The starting design was an 80-residue helical minibinder, and it had no reliable way of sitting on its target, a Mur ligase C-terminal domain-containing protein from Paracoccaceae. Every structure and outcome here was computed from models of the two proteins together, and none was measured.

The target sequence: MTQAQWPARMQRLLSGRLVELAGNAELWLDGGHNPAAGEALAAHIATLPKKSTYLICGMLNTKDILGYLKPFSAHVDGLIGVSIPNEINTLSAEETVGKARAAGMHSMAAQTIGNAIQTVIQKDPNARILLCGSLYLAGEILRQNNQPKG

The starting binder: MSEQLKEFLKELPEAGDPYELLEAAAPYAVFQRKQAGSDKTAEDLAKEFYEVMKELVSIEKLIPYYEFALRRLKEIMAQQ

A model of the two together, with the target as the first chain:
């Protein structure tokens, strides 16, 4: 039996501040970080209805980021690199962009998660966005998404 | 969940702290619980974090860890 208490599959965010910011774009969240997780996610994306698909990715400097990202290259339209807020072992947004380009993706950096979402919706307001690359980033996304307005 | 936490634990001895792991992982654990329609309580989740940490910390530290995890998980569940 698998350890299904923490499903590794990407899950859609349906409400919250980041969902409101995304408007008509889909927000999906996954906490995986290794090459097997990248392969599983890319395979899953390949089964979804076709639309522009972007990664917003932040990873720890201890992970095989190129191995994680490579399976996505044929299945996504780009990647926005972000650092993981308040995490000392984060890759910089620019370093993540460099790795994404090495994996064959169009990529640019964003200063914040919110700015990354805005960058994608400027390209396609109906895009699919996968927020991915670490459990640390996933936790921060959930904190920002559940913050009260103010 | 145990497998994802064990993957994080491979990184902890050099850079991480069990309380930081809890803070990073708990929002996602609670989110996944909600999306799965699970009836797990904060106590159930705190026990899962505790069981993973038993291999890394002394018995003296485990009780404060469980109490911290339970409190934080209750707070995070109330926010989500």
């Amino acid at each position: 039996m698998t350890q299904a208490q923490w499903p590794a599959r990407m899950q859609r965010l349906l409400s919250g501040r980041l969902v409101e910011l995304a408007g008509n774009a889909e927000l999906w969240l996954d906490g995986g970080h290794n090459p097997a997780a990248g392969e599983a996610l890319a395979a899953h994306i390949a089964t979804l209805p076709k639309k522009s698909t972007y990664l917003i990715c932040g990873m720890l400097n201890t992970k095989d980021i190129l191995g994680y990202l490579k399976p996505f290259s044929a299945h996504v339209d780009g990647l926005i690199g972000v650092s993981i807020p308040n995490e000392i072992n984060t890759l910089s947004a620019e370093e993540t962009v460099g790795k994404a380009r090495a994996a064959g993706m169009h990529s640019m950096a964003a200063q914040t998660i919110g700015n990354a979402i805005q960058t994608v919706i400027q390209k396609d307001p109906n895009a699919r966005i996968l927020l991915c690359g670490s459990l640390y980033l996933a936790g921060e996304i959930l904190r920002q998404n559940n913050q009260p307005k103010g | 969940m145990s497998e994802q936490l064990k993957e994080f634990l491979k990184e902890l001895p050099e850079a991480g702290d069990p309380y930081e792991l809890l803070e990073a992982a708990a929002p996602y654990a609670v989110f996944q619980r909600k999306q799965a329609g699970s009836d797990k309580t904060a106590e159930d989740l705190a026990k899962e974090f505790y069981e993973v940490m038993k291999e890394l910390v002394s018995i003296e530290k485990l009780i404060p860890y469980y109490e911290f995890a339970l409190r934080r998980l209750k707070e995070i569940m109330a926010q989500q």

Round 1 made two swaps in the binder's second helix, E20K and L21H. With no settled pose, neither old residue had contacts to speak of. The pair was predicted to bind far better and became the working design. K20 formed a salt bridge with target E87, hydrogen-bonded to the backbone of N86 and rested against Y136, while H21 hydrogen-bonded to Y136. Trading a negative charge for a positive one beside E87 plausibly helped, but the swaps came together, so neither can take the credit alone.

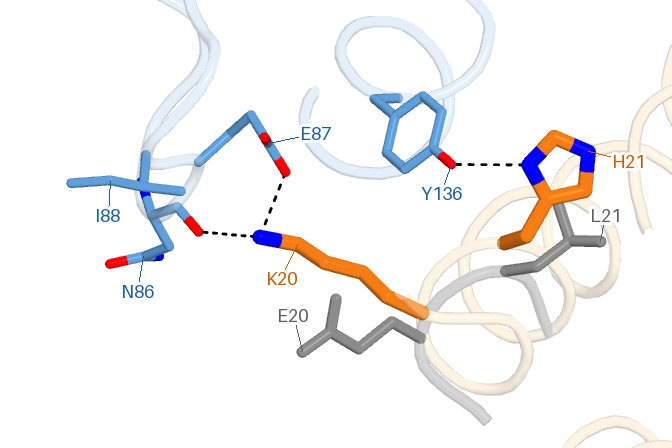
E20K and L21H near target N86, E87 and Y136, with old side chains in gray, new ones in orange and target residues in blue. In every panel, a dashed line is a polar contact in that particular model; the discussion ignores those that don't recur across predictions.

Round 2 tried P27Y, also in the second helix, where the proline lay against target G139 and L142. The modelled interaction got stronger, and the swap was kept. Y27 packed against L142 and R143 on that same target helix. A broad ring probably covers those side chains better, and removing a proline may also have steadied the binder's helix.

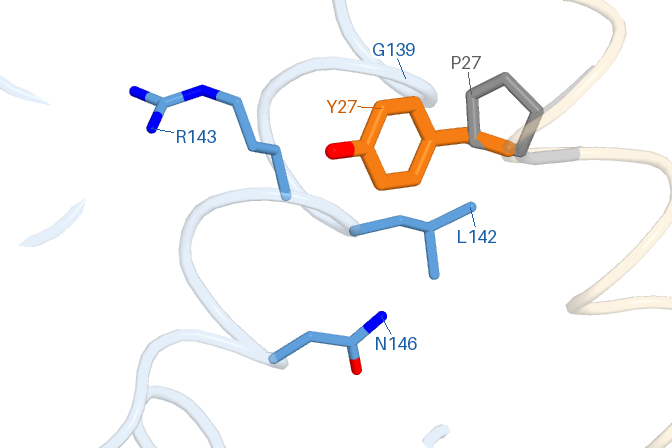
P27Y with target G139, L142 and R143.

Round 3 combined Q4F in the first helix with A24L in the second. Q4 had hydrogen-bonded to target D30 and touched G31, and A24 had sat against target L135. Predicted binding fell sharply, and both swaps were dropped. F4 touched R9, G31 and L135 but could not make the hydrogen bond, and L24 met G139 and R143 instead of L135. Binder F31 and Q35 also lost contacts, while others appeared around target L142 and N146. The added bulk may have shifted the binder, though either swap could be responsible.

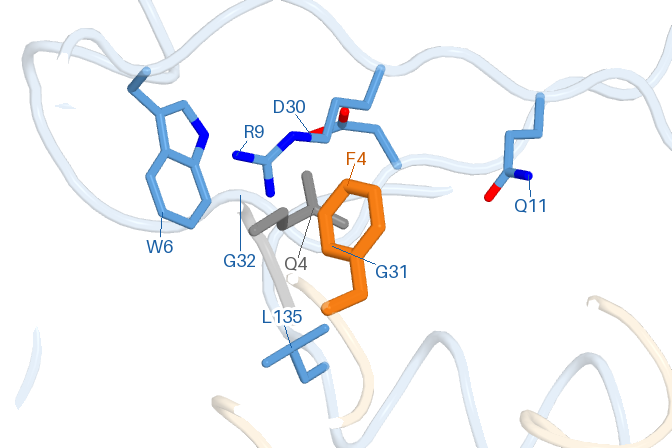
Q4F with target R9, D30, G31 and L135.

Round 4 placed G16E in a binder loop, where the glycine had no consistent contact with the target. The prediction hardly moved, and the working design kept its glycine. E16 only grazed target I88 and N89, apparently too far out on the rim to matter.

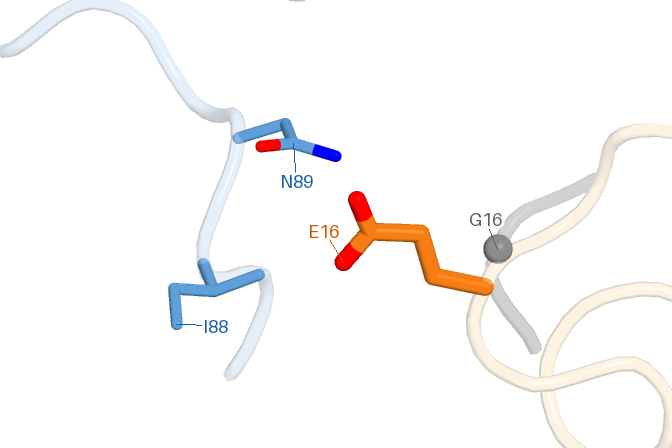
G16E with target I88 and N89.

In round 5, the swap was Y28L. This second-helix tyrosine packed against target L29, L135 and A138 and hydrogen-bonded to the backbone of G31. The variant was predicted to bind much worse. Leucine touched L135, A138 and L142, but lost L29 and the hydrogen bond, and binder Q4 let go of target D30 and G31. Tyrosine likely suits this spot because its ring covers a greasy surface while its hydroxyl can reach a polar backbone.

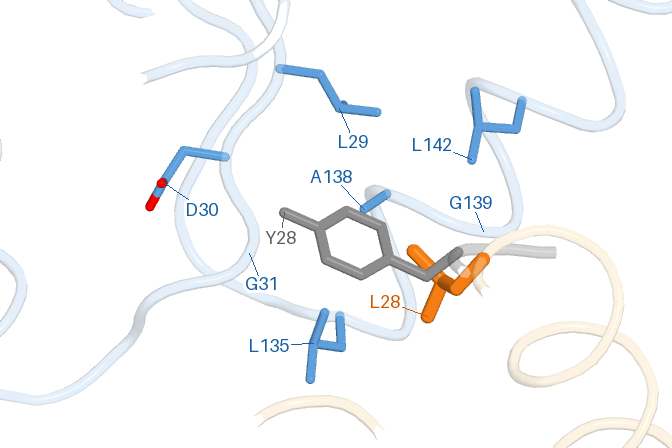
Y28L with target L29, G31, L135, A138 and L142.

Round 6 returned to binder position 27 with Y27N, replacing the ring that lay on target L142 and R143. The modelled interaction became far weaker. Asparagine only brushed G139 and L142, which suggests it was too short and polar to cover the same surface.

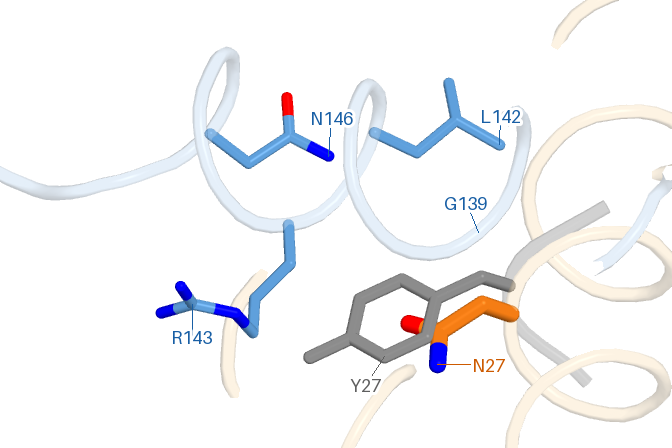
Y27N with target G139, L142 and R143.

Round 7 tested F31L, farther along the second helix, where phenylalanine nestled among target Q11, L13, L29 and L142. The result was a large loss in predicted binding. Leucine kept Q11, L13 and L142 but no longer reached L29. Being hydrophobic was seemingly not enough, and the patch may need the full span of the ring.

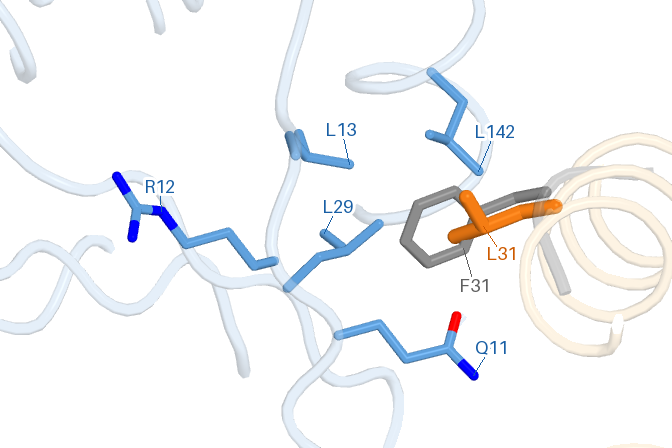
F31L with target Q11, L13, L29 and L142.

Round 8 moved to the first helix with L5H. The leucine there made only glancing contact with target L135. This design was predicted to bind far worse. H5 had no lasting target contact, and binder Q4 slipped off target G31. Such small changes hardly explain the drop, though L5 may help hold the binder's own helices in place.

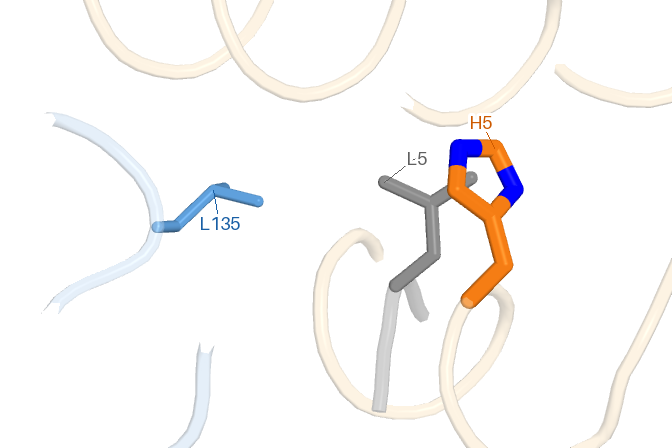
L5H with target L135.

Round 9 added a hydroxyl with F8Y, at a first-helix ring that leaned on target L135 and Y136. The modelled interaction weakened greatly. Y8 touched the same residues, so the contacts do not account for it. One possibility is that the hydroxyl was buried without a hydrogen-bonding partner.

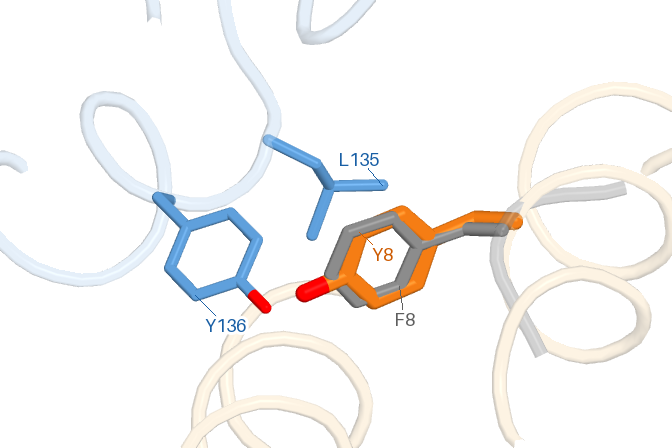
F8Y with target L135 and Y136.

Round 10 tried L5F, again replacing the leucine that skimmed target L135. Predicted binding got worse, though less so than with histidine. F5 found no stable contact with the target. Nearby, binder F8 traded target Y136 for G31 and G32, E11 gained a hydrogen bond to target H33, and Q4 lost G31. Both results at position 5 would fit a site that prefers a hydrophobic side chain of leucine's shape.

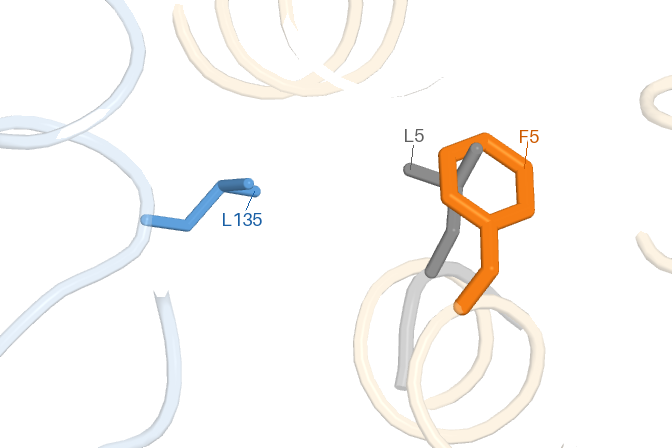
L5F with target L135.

Round 11 made the swap Y28I, removing the tyrosine that joined target L29, L135 and A138 to the G31 backbone. It was predicted to bind much worse. Isoleucine touched only L135 and G139, and the hydrogen bonds from binder Q4 to target D30 and from binder K20 to target N86 also disappeared. As with leucine, a shorter side chain without a hydroxyl seemed to unsettle contacts beyond its own.

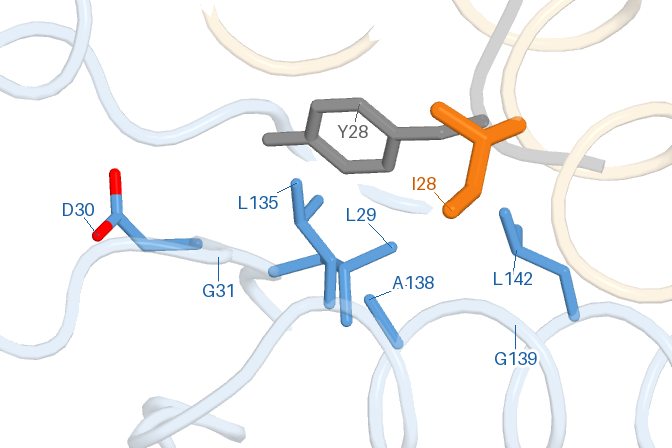
Y28I with target L29, G31, L135, A138 and G139.

Round 12 put F31V at the ring surrounded by target Q11, L13, L29 and L142. The modelled interaction got far weaker, and the binder no longer settled into a trustworthy pose. Valine is smaller still than leucine and less comfortable in a helix, which supports the idea that the large ring anchors this end of the interface.

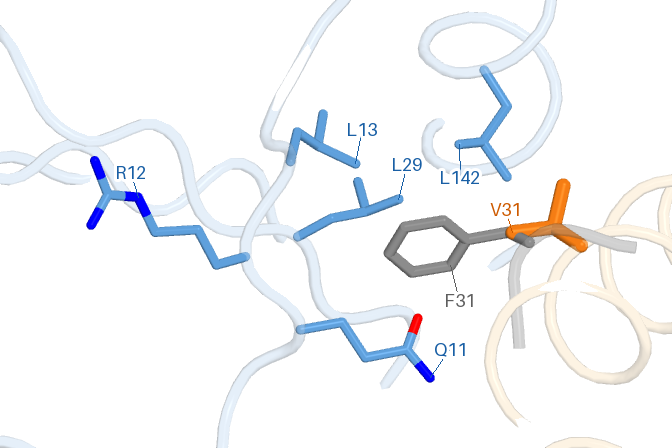
F31V with target Q11, L13, L29 and L142.

Round 13 introduced A25R in the second helix, where alanine only just reached target L135. Predicted binding dropped steeply. Arginine did pack against L135, while binder Q4 lost its contact with target G31. The likely cost was placing a long, charged side chain beside a hydrophobic residue with no partner for its charge.

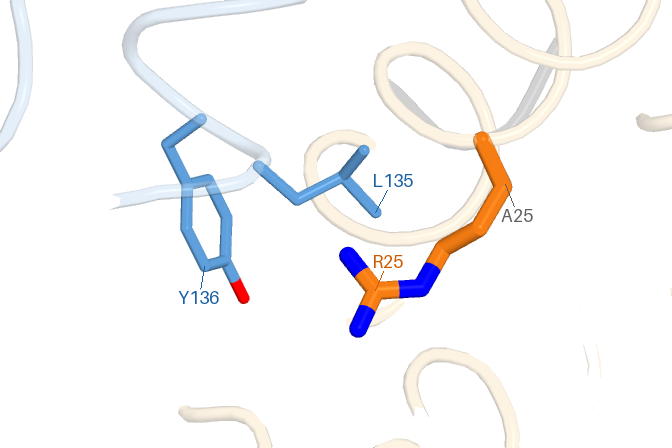
A25R with target L135 and Y136.

Round 14 tested Y27E, once more replacing the tyrosine on target L142 and R143. The design was predicted to bind worse, though the loss was smaller than with asparagine. Glutamate lay against G139, L142 and R143 but formed no salt bridge with the arginine. Its extra length probably preserved some packing without matching an aromatic face.

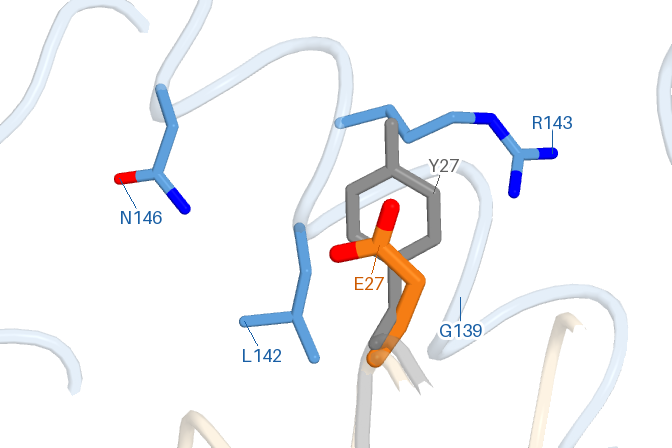
Y27E with target G139, L142 and R143.

Round 15 shortened an acid in the first helix with E11D. The glutamate had formed a salt bridge with target K63. The modelled interaction stayed about the same, and the swap was not kept. D11 made no regular contact with the target, so the salt bridge probably contributed little, as is common for pairs exposed to water.

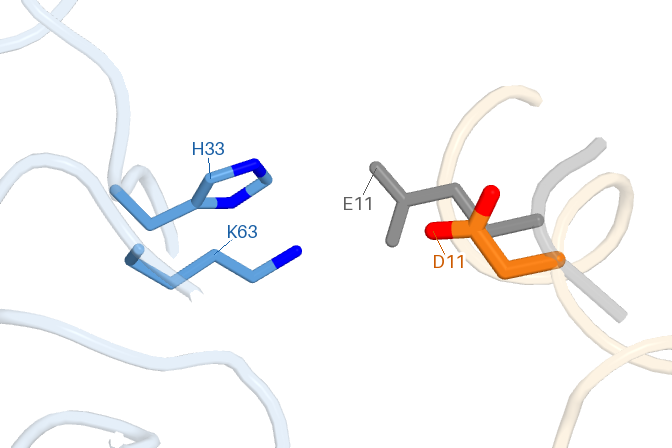
E11D with target H33 and K63.

Round 16 tried A25L, at the alanine that sat just within reach of target L135. This variant was predicted to bind better and became the working design. L25 packed against L135, and the surroundings adjusted. Binder F8 moved from target Y136 to G31 and G32, E11 hydrogen-bonded to target H33, and Q4 and Q35 lost their packing on target G31 and Q11, respectively. Arginine had reached L135 too, so the gain likely came from filling the space with an uncharged, hydrophobic side chain.

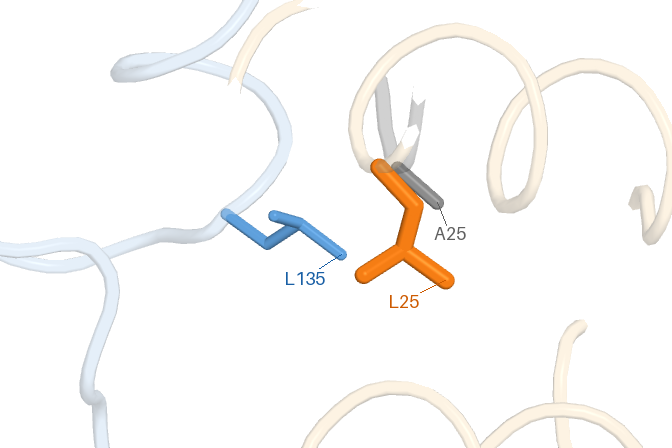
A25L with target L135.

Round 17 paired H21F with Y28L. H21 had packed on target L135 and Y136 and hydrogen-bonded to Y136, while Y28 had packed on target G31, L135 and A138 and hydrogen-bonded to the G31 backbone. The modelled interaction got weaker, and the pair was set aside. F21 kept the packing without the hydrogen bond, and L28 merely grazed L135 and L142. Binder A24 lost target Y136, and F31 lost target L29. Round 5 makes Y28L the natural suspect, but H21F was never tried alone, so its effect is unknown.

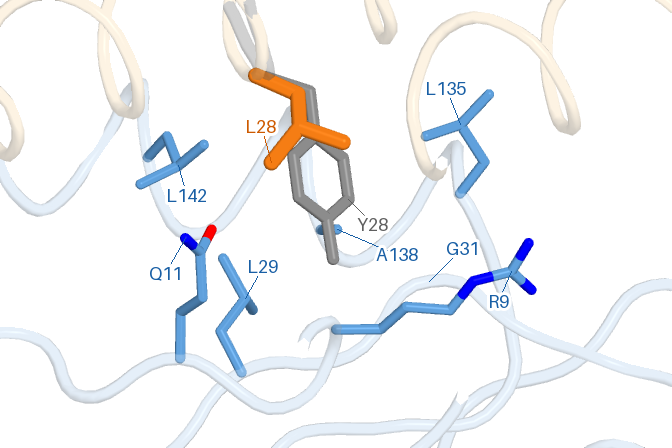
Y28L with target L29, G31, L135, A138 and L142.

The best design overall was the one from round 16, carrying E20K, L21H, A25L and P27Y. It was predicted to bind far better than the start, and its modelled interface was well defined.

The final binder: MSEQLKEFLKELPEAGDPYKHLEALAYYAVFQRKQAGSDKTAEDLAKEFYEVMKELVSIEKLIPYYEFALRRLKEIMAQQ

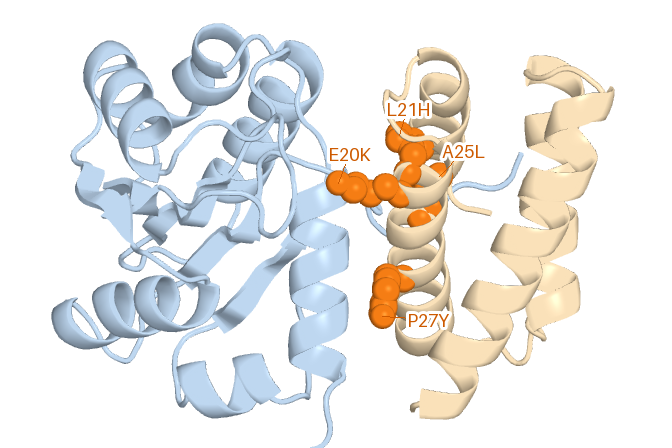
The whole final complex, with the target in pale blue, the binder in pale orange and the side chains that differ from the start as orange spheres.

For this target, the predictions favor a helix laid along the target's L135 to R143 surface, with large aromatic side chains carrying the interface. Binder position 28 wants tyrosine, to pack on target L135 and A138 and bond to the G31 backbone. Position 31 wants phenylalanine, to span target Q11, L13, L29 and L142, and position 27 wants tyrosine over target L142 and R143. Around target L135, the models favor leucine at binder position 25 and phenylalanine at 8, with leucine at 5 in what may be a supporting role.

Polar contacts frame that core. Binder K20 and H21, favored as a pair, engage target N86, E87 and Y136, while binder Q4 bonds to target D30, and binder Q32 and Q35 meet target Q11 and R12. The swaps tried at binder positions 11 and 16 made little predicted difference. The models argue against shrinking the aromatics at 27, 28 or 31, adding bulk at 4 and 24 together, putting a ring at 5, and bringing a charge at 25 or a hydroxyl at 8 up against target L135.